Interviewer: The target is an OB-fold protein from Eggerthella: MVYHAWKYDDPSLSYNSYTVADLLNELEGNAMRAKDAHKNELVQLKGYIAGFDASGSYVTVGTSDRWSFDDVRCDIETDEQKAILSDHSVGDYICLQGKITMVGELLGYSMDIHRIL

The starting binder is a nanobody, numbered sequentially along its chain: QVQLVESGGGVVQPGRSLRLSCAASGSIDGLYLMGWYRQAPGKQRELVASIKAGDGKTNYADSVKGRFTISRDNSKNTMYLQMNSLKPEDTAVYYCYALILDFASIYSYRKVLYWGQGTQVTVSS

The predicted pose of the binder on its target:
Amino acid sequence: MVYHAWKYDDPSLSYNSYTVADLLNELEGNAMRAKDAHKNELVQLKGYIAGFDASGSYVTVGTSDRWSFDDVRCDIETDEQKAILSDHSVGDYICLQGKITMVGELLGYSMDIHRIL
Amino acid sequence: QVQLVESGGGVVQPGRSLRLSCAASGSIDGLYLMGWYRQAPGKQRELVASIKAGDGKTNYADSVKGRFTISRDNSKNTMYLQMNSLKPEDTAVYYCYALILDFASIYSYRKVLYWGQGTQVTVSS
């Protein structure tokens, strides 16, 4: 543990990069394989902000398809993250790193945010 | 809240057909997706078919493509699964489900999932 560093500042951590569309296509193709591949995986997620939880607990990040509510729930973990996200709007392109915590055919993906890039 | 009731299950010979129904009651405001899961003894639940409420886009498990057809009626309160060319491997309890978007505002929503009680389908000679 490095001194007062945010626990995800470790430079040895490696994040695999995906778009939301990539993750959703894998889930639609084979949910069991998607769960085996991505649950607990460190990912860099790229997509478009689809919504904000009114209580500030999470944001949803989707594809560019504004007719879709197939998205990734990205849980806000720190006040710094909340402050950064409060300056964003629905439709903004965003890149963030975190850990996928849930993979389900019906509720989709969830992740914990480590940092916003 | 939503209640889902399946019907149409039964015992049939291989190669025959069944039609499952799923009747929804209660408030279906925010309905996004409906579909069917099945669970055979000793196995995990698997997705069978789904249909989007808005545009009617369907999705099917590979094991049922070309044999099963999911649909909704014009009332949008009842969903159907037409199961043709049934095989012993299709033997399972079939559950309908509904995914509801619960909006607090136009930009703030959560997904709520409802399940039916299940209906048995048995395919055997």

How does it sit?

Designer: All structures and outcomes here are computed, not measured. The binder's CDR3 pairs backbone to backbone with target Phe52 and packs around target Phe69. Binder Lys52 and Lys111 form salt bridges with target Asp70 and Asp71, while framework and CDR3 side chains cover target Leu106.

Interviewer: Would Gly30 to Asn with Gly54 to Lys strengthen the grip?

Designer: Yes, predicted binding improves greatly, and both carry forward. In CDR2, Gly54 has no steady contact, but lysine bridges to target Asp65 and packs against target Trp67. Binder Lys57 also gains a salt bridge with target Glu28. Position 30, in CDR1, makes no steady contact either way, so I suspect the added positive charge helps on this acidic surface.

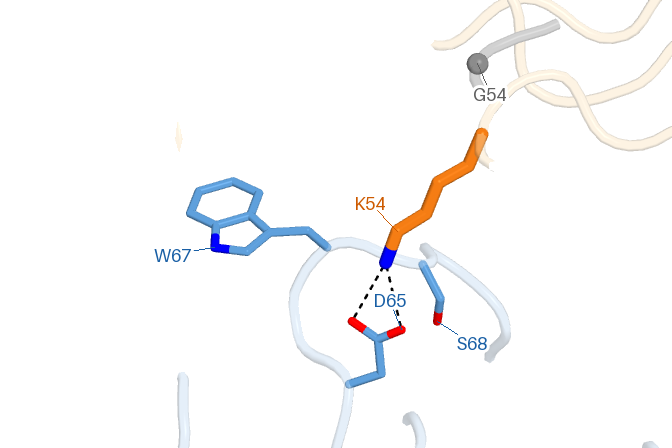
Gly54 to Lys near target Asp65, Trp67 and Ser68, with the old residue gray, the new one orange and the target blue. In every panel, a dashed line is a polar contact in that particular model; the text follows the consensus of the predictions, so the two can differ.

Interviewer: After Ser108 to Gly and Lys111 to Tyr, does binding go down?

Designer: Yes, sharply, with no reliable pose predicted. In CDR3, Ser108 hydrogen-bonds to the backbone of target Phe52 and Ala54, and Lys111 holds target Phe69 and Asp71. Glycine lacks the hydroxyl and tyrosine the charge, so either could be responsible.

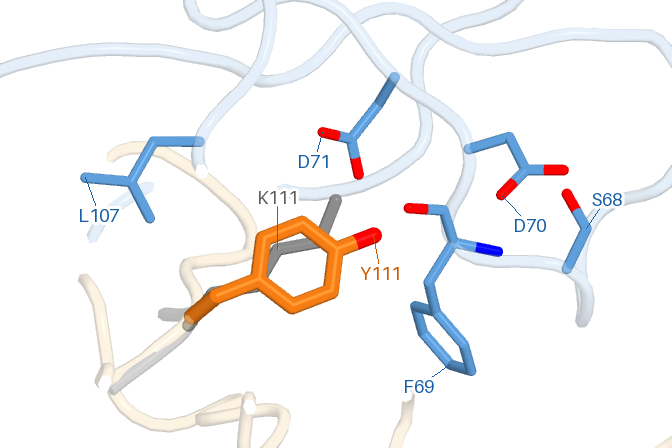
Lys111 to Tyr, overlaid on the earlier pose, near target Phe69, Asp70 and Asp71.

Interviewer: Up, down or flat for Ser108 to Ala with Leu113 to Met?

Designer: Far down, and the prediction finds no convincing placement. Alanine also removes the hydroxyl, while methionine puts a more flexible chain where CDR3's Leu113 rests on target Leu106. Losing the serine is the common thread, though it never changes alone.

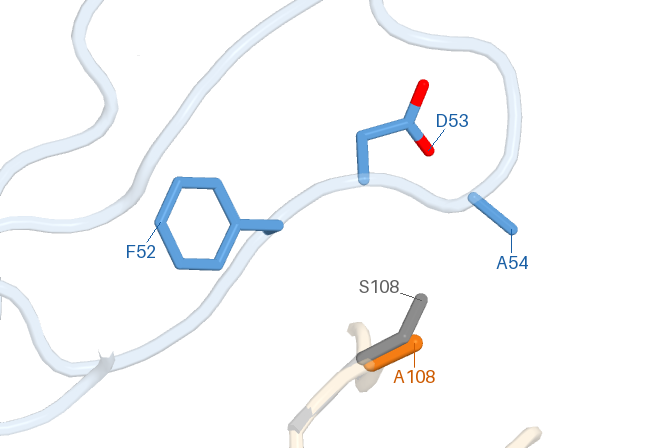
Ser108 to Ala beside target Phe52, Asp53 and Ala54.

Interviewer: Claim: Leu101 to Ala with Tyr107 to Ile beats the best design so far. Agree?

Designer: Agreed, it is predicted to bind better, and both are kept. These smaller CDR3 residues do the same jobs: Ala101 touches target Phe69, and Ile107 keeps the backbone bond to target Phe52 and the packing on target Val90. In CDR1, Asn30 and Tyr32 gain packing along target Ser68 to Asp70, perhaps because less bulk lets the loops settle.

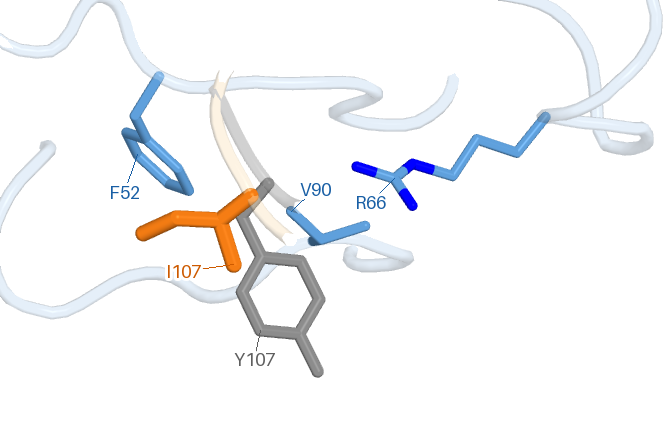
Tyr107 to Ile among target Phe52, Arg66 and Val90.

Interviewer: Would Tyr32 to Val with Leu33 to Thr tighten the hold?

Designer: No, modelled binding stays about level, so neither is kept. In CDR1, Tyr32 lies across target Ser68, Phe69 and Asp70 and hydrogen-bonds to the aspartate. Valine reaches only Phe69, and position 33 has no steady contact before or after. The contacts don't explain why the loss costs so little.

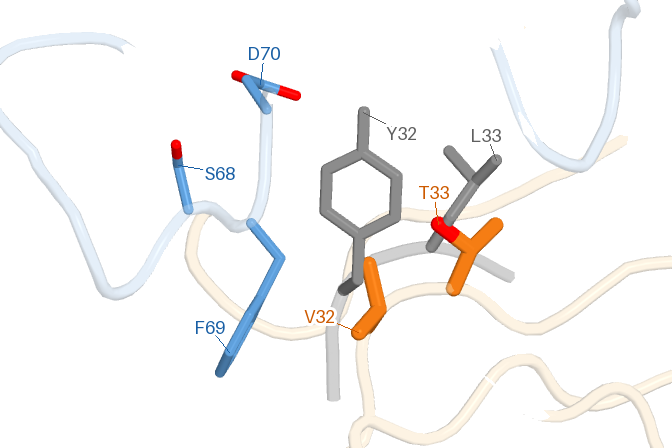
Tyr32 to Val and Leu33 to Thr near target Ser68, Phe69 and Asp70.

Interviewer: Does binding fall with Ile28 to Leu and Tyr32 to Val?

Designer: Yes, it is predicted to weaken. Valine again keeps only target Phe69, and neither residue at CDR1 position 28 steadily touches the target. Since the previous variant holds level with the same valine, the accompanying substitution seems to matter, perhaps through loop shape.

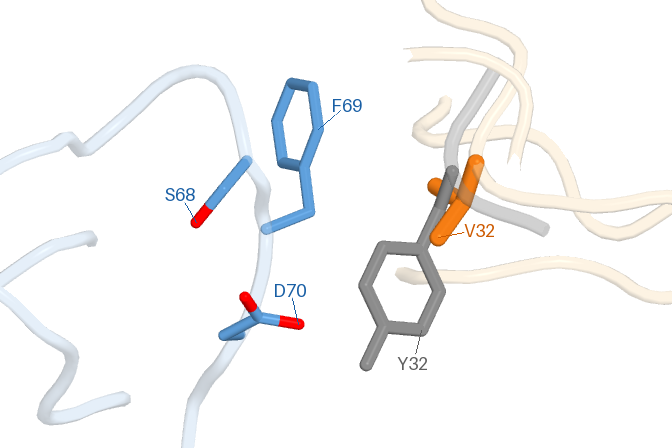
Tyr32 to Val beside target Ser68, Phe69 and Asp70.

Interviewer: Lys54 to Trp with Arg110 to Phe: up, down or flat?

Designer: Steeply down, with no dependable complex predicted. Tryptophan cannot reproduce Lys54's salt bridge to target Asp65, and CDR3's Arg110 only grazes target Tyr58. Both substitutions trade positive charge for a bulky ring, which probably suits this acidic target poorly.

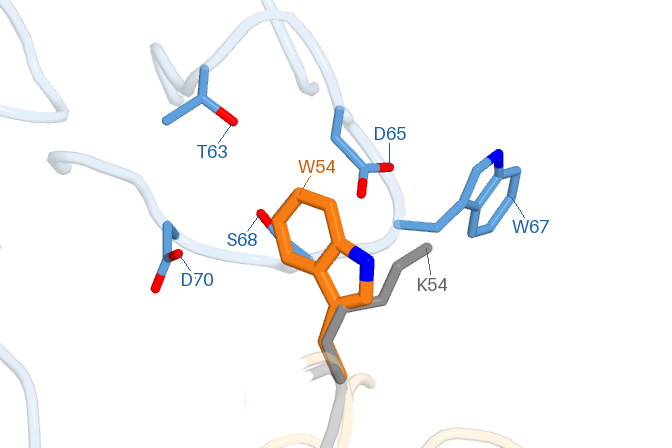
Lys54 to Trp, overlaid on the earlier pose, near target Asp65, Trp67 and Ser68.

Interviewer: Suppose I say Tyr97 to His with Tyr109 to Trp improves on the best design so far.

Designer: I disagree: the prediction is far worse, without a settled pose. In CDR3, Tyr97 packs against target Leu106, while Tyr109 contacts target Ala50 and Phe69 and hydrogen-bonds to Asp71. Histidine offers less hydrophobic surface, and tryptophan may be too large for its slot.

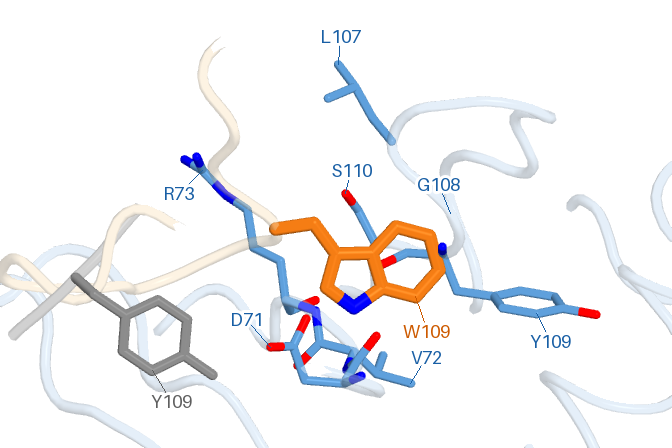
Binder Tyr109 to Trp, overlaid on the earlier pose, near target Asp71, Arg73 and Leu107.

Interviewer: Would Tyr97 to Val with Phe103 to Gln strengthen binding?

Designer: No, the computed grip is much weaker. Valine hardly reaches target Leu106. CDR3's Phe103 packs against target Trp67 and Phe69, but glutamine retains only Phe69. The salt bridges from binder Lys52 to Glu28 and Lys54 to Asp65 also go. The lost rings may help seat the whole binder.

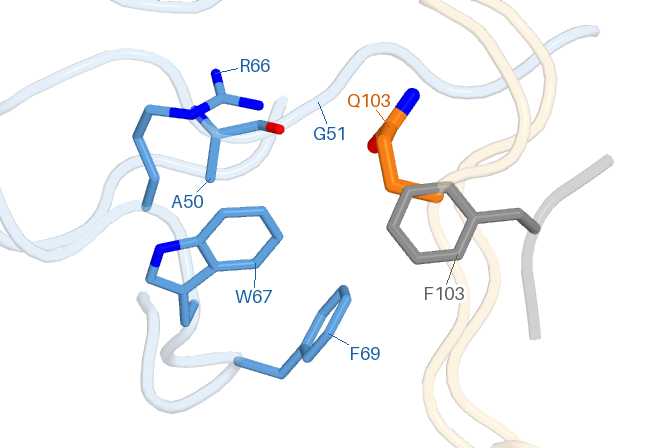
Phe103 to Gln near target Arg66, Trp67 and Phe69.

Interviewer: Is there a drop after Lys52 to Ser and Leu99 to Met?

Designer: Yes, a large one, and no trustworthy pose is predicted. CDR2's Lys52 bridges target Glu28 and Asp70, which short, neutral serine cannot do. CDR3's Leu99 packs on target Leu106. Methionine stays hydrophobic, so the lost charge is my likelier suspect.

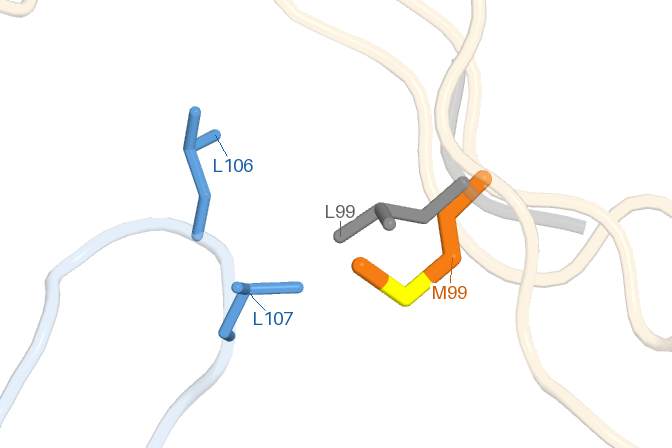
Leu99 to Met, overlaid on the earlier pose, near target Leu106 and Leu107.

Interviewer: Up, down or flat with Asn30 to Met, Leu33 to Thr and Ala101 to Val?

Designer: Up in the prediction, and all three carry forward. Positions 30 and 101 still touch target Phe69, now with more hydrophobic surface, which plausibly suits its ring. Thr33 has no steady contact. Binder Ser108 gains packing on target Ala54, and Tyr109 on target Gly51 and Thr60, although Tyr32 loses some packing and Lys52 its bridge to Glu28. The credit belongs to the combination.

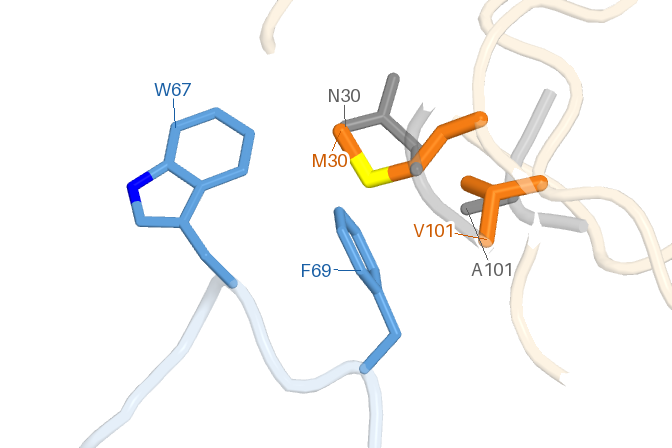
Asn30 to Met and Ala101 to Val beside target Trp67 and Phe69.

Interviewer: Agree or disagree: Tyr32 to Asn with Ser108 to Pro makes a better binder?

Designer: Disagree; it is predicted to be far worse, with no clear pose. Asparagine replaces the ring that touches target Phe69 and bonds to Asp70. Proline cannot donate Ser108's hydrogen bond to target Phe52, and may distort the neighbouring backbone pairing.

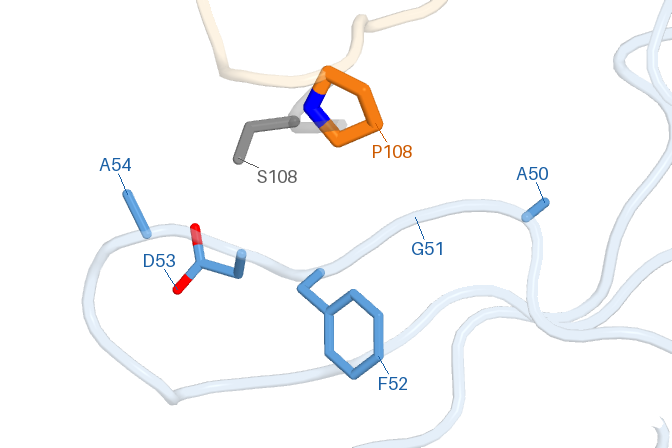
Ser108 to Pro near target Gly51, Phe52 and Ala54.

Interviewer: Would Lys54 to His, Tyr97 to Leu and Ile107 to Val firm up the grip?

Designer: No, it is expected to loosen. Histidine turns the salt bridge to target Asp65 into a hydrogen bond, while Val107 keeps isoleucine's contacts. Leu97 still meets target Leu106, but binder Leu113 and Trp115 lose it. Weaker charge pairing and thinner packing could both contribute.

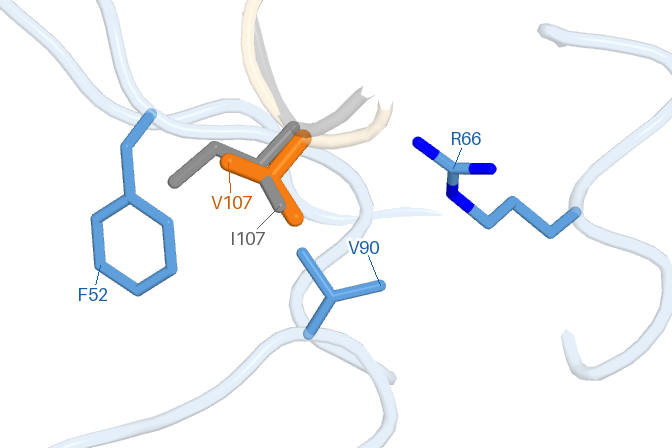
Ile107 to Val among target Phe52, Arg66 and Val90.

Interviewer: Does binding decline with Val101 to Ala and Arg110 to Pro?

Designer: Yes, greatly, and the prediction yields no credible pose. Alanine trims the side chain against target Phe69, but an earlier improvement includes it. That points toward proline. Arg110 scarcely contacts target Tyr58, yet it lies between binder Tyr109 and Lys111, where a constrained backbone could displace both.

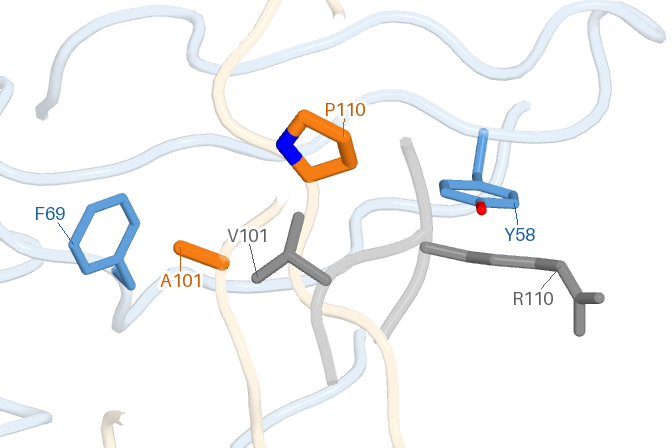
Val101 to Ala and Arg110 to Pro near target Tyr58 and Phe69.

Interviewer: Up, down or flat for Tyr32 to Phe, Tyr97 to Leu and Phe103 to Met?

Designer: Far down, as modelled. Phe32 packs on target Phe69 and Asp70 but lacks the hydrogen bond. Leu97 and Met103 keep their predecessors' partners, while framework Tyr37 loses its bond to target Glu105 and Trp115 leaves target Leu106. These losses don't single out one substitution.

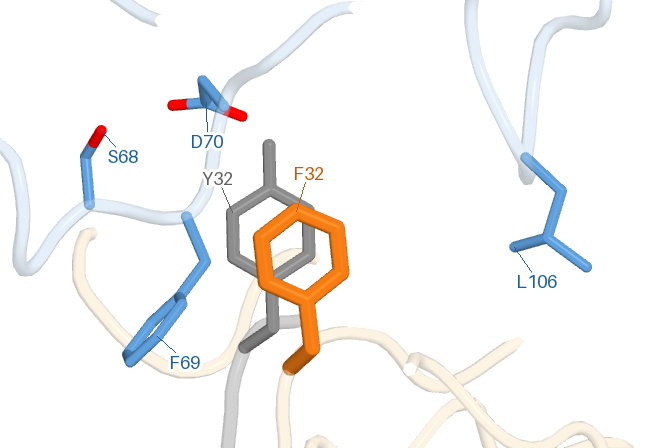
Tyr32 to Phe near target Ser68, Phe69 and Asp70.

Interviewer: Which design comes out best?

Designer: The one with Gly30 to Met, Leu33 to Thr, Gly54 to Lys, Leu101 to Val and Tyr107 to Ile. It has a confident modelled interface and is predicted to bind far better than the start.

Its sequence is: QVQLVESGGGVVQPGRSLRLSCAASGSIDMLYTMGWYRQAPGKQRELVASIKAKDGKTNYADSVKGRFTISRDNSKNTMYLQMNSLKPEDTAVYYCYALIVDFASIISYRKVLYWGQGTQVTVSS

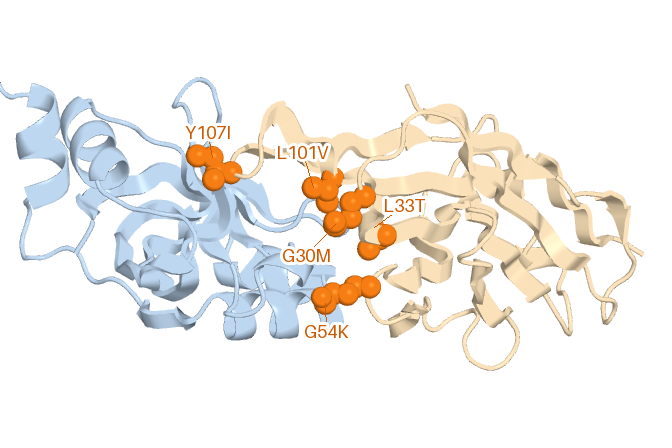
The final complex, with the target pale blue, the binder pale orange and side chains that differ from the start as orange spheres.

Interviewer: What does this target want from a binder?

Designer: The predictions favor binder lysines at 52, 54, 57 and 111, facing target Asp70, Asp65, Glu28 and Asp71 respectively. They favor surrounding target Phe69 with binder Met30, Tyr32, Val101 and Phe103, and covering target Leu106 with binder Tyr37, Tyr97, Leu113 and Trp115. Along the target's Phe52 strand, they favor isoleucine at binder position 107, serine's hydroxyl at 108 and tyrosine at 109.

They disfavor removing those charges, shrinking the rings at 97 and 103, and putting proline at 108 or 110. Because the substitutions come in groups, each single-position preference remains an inference.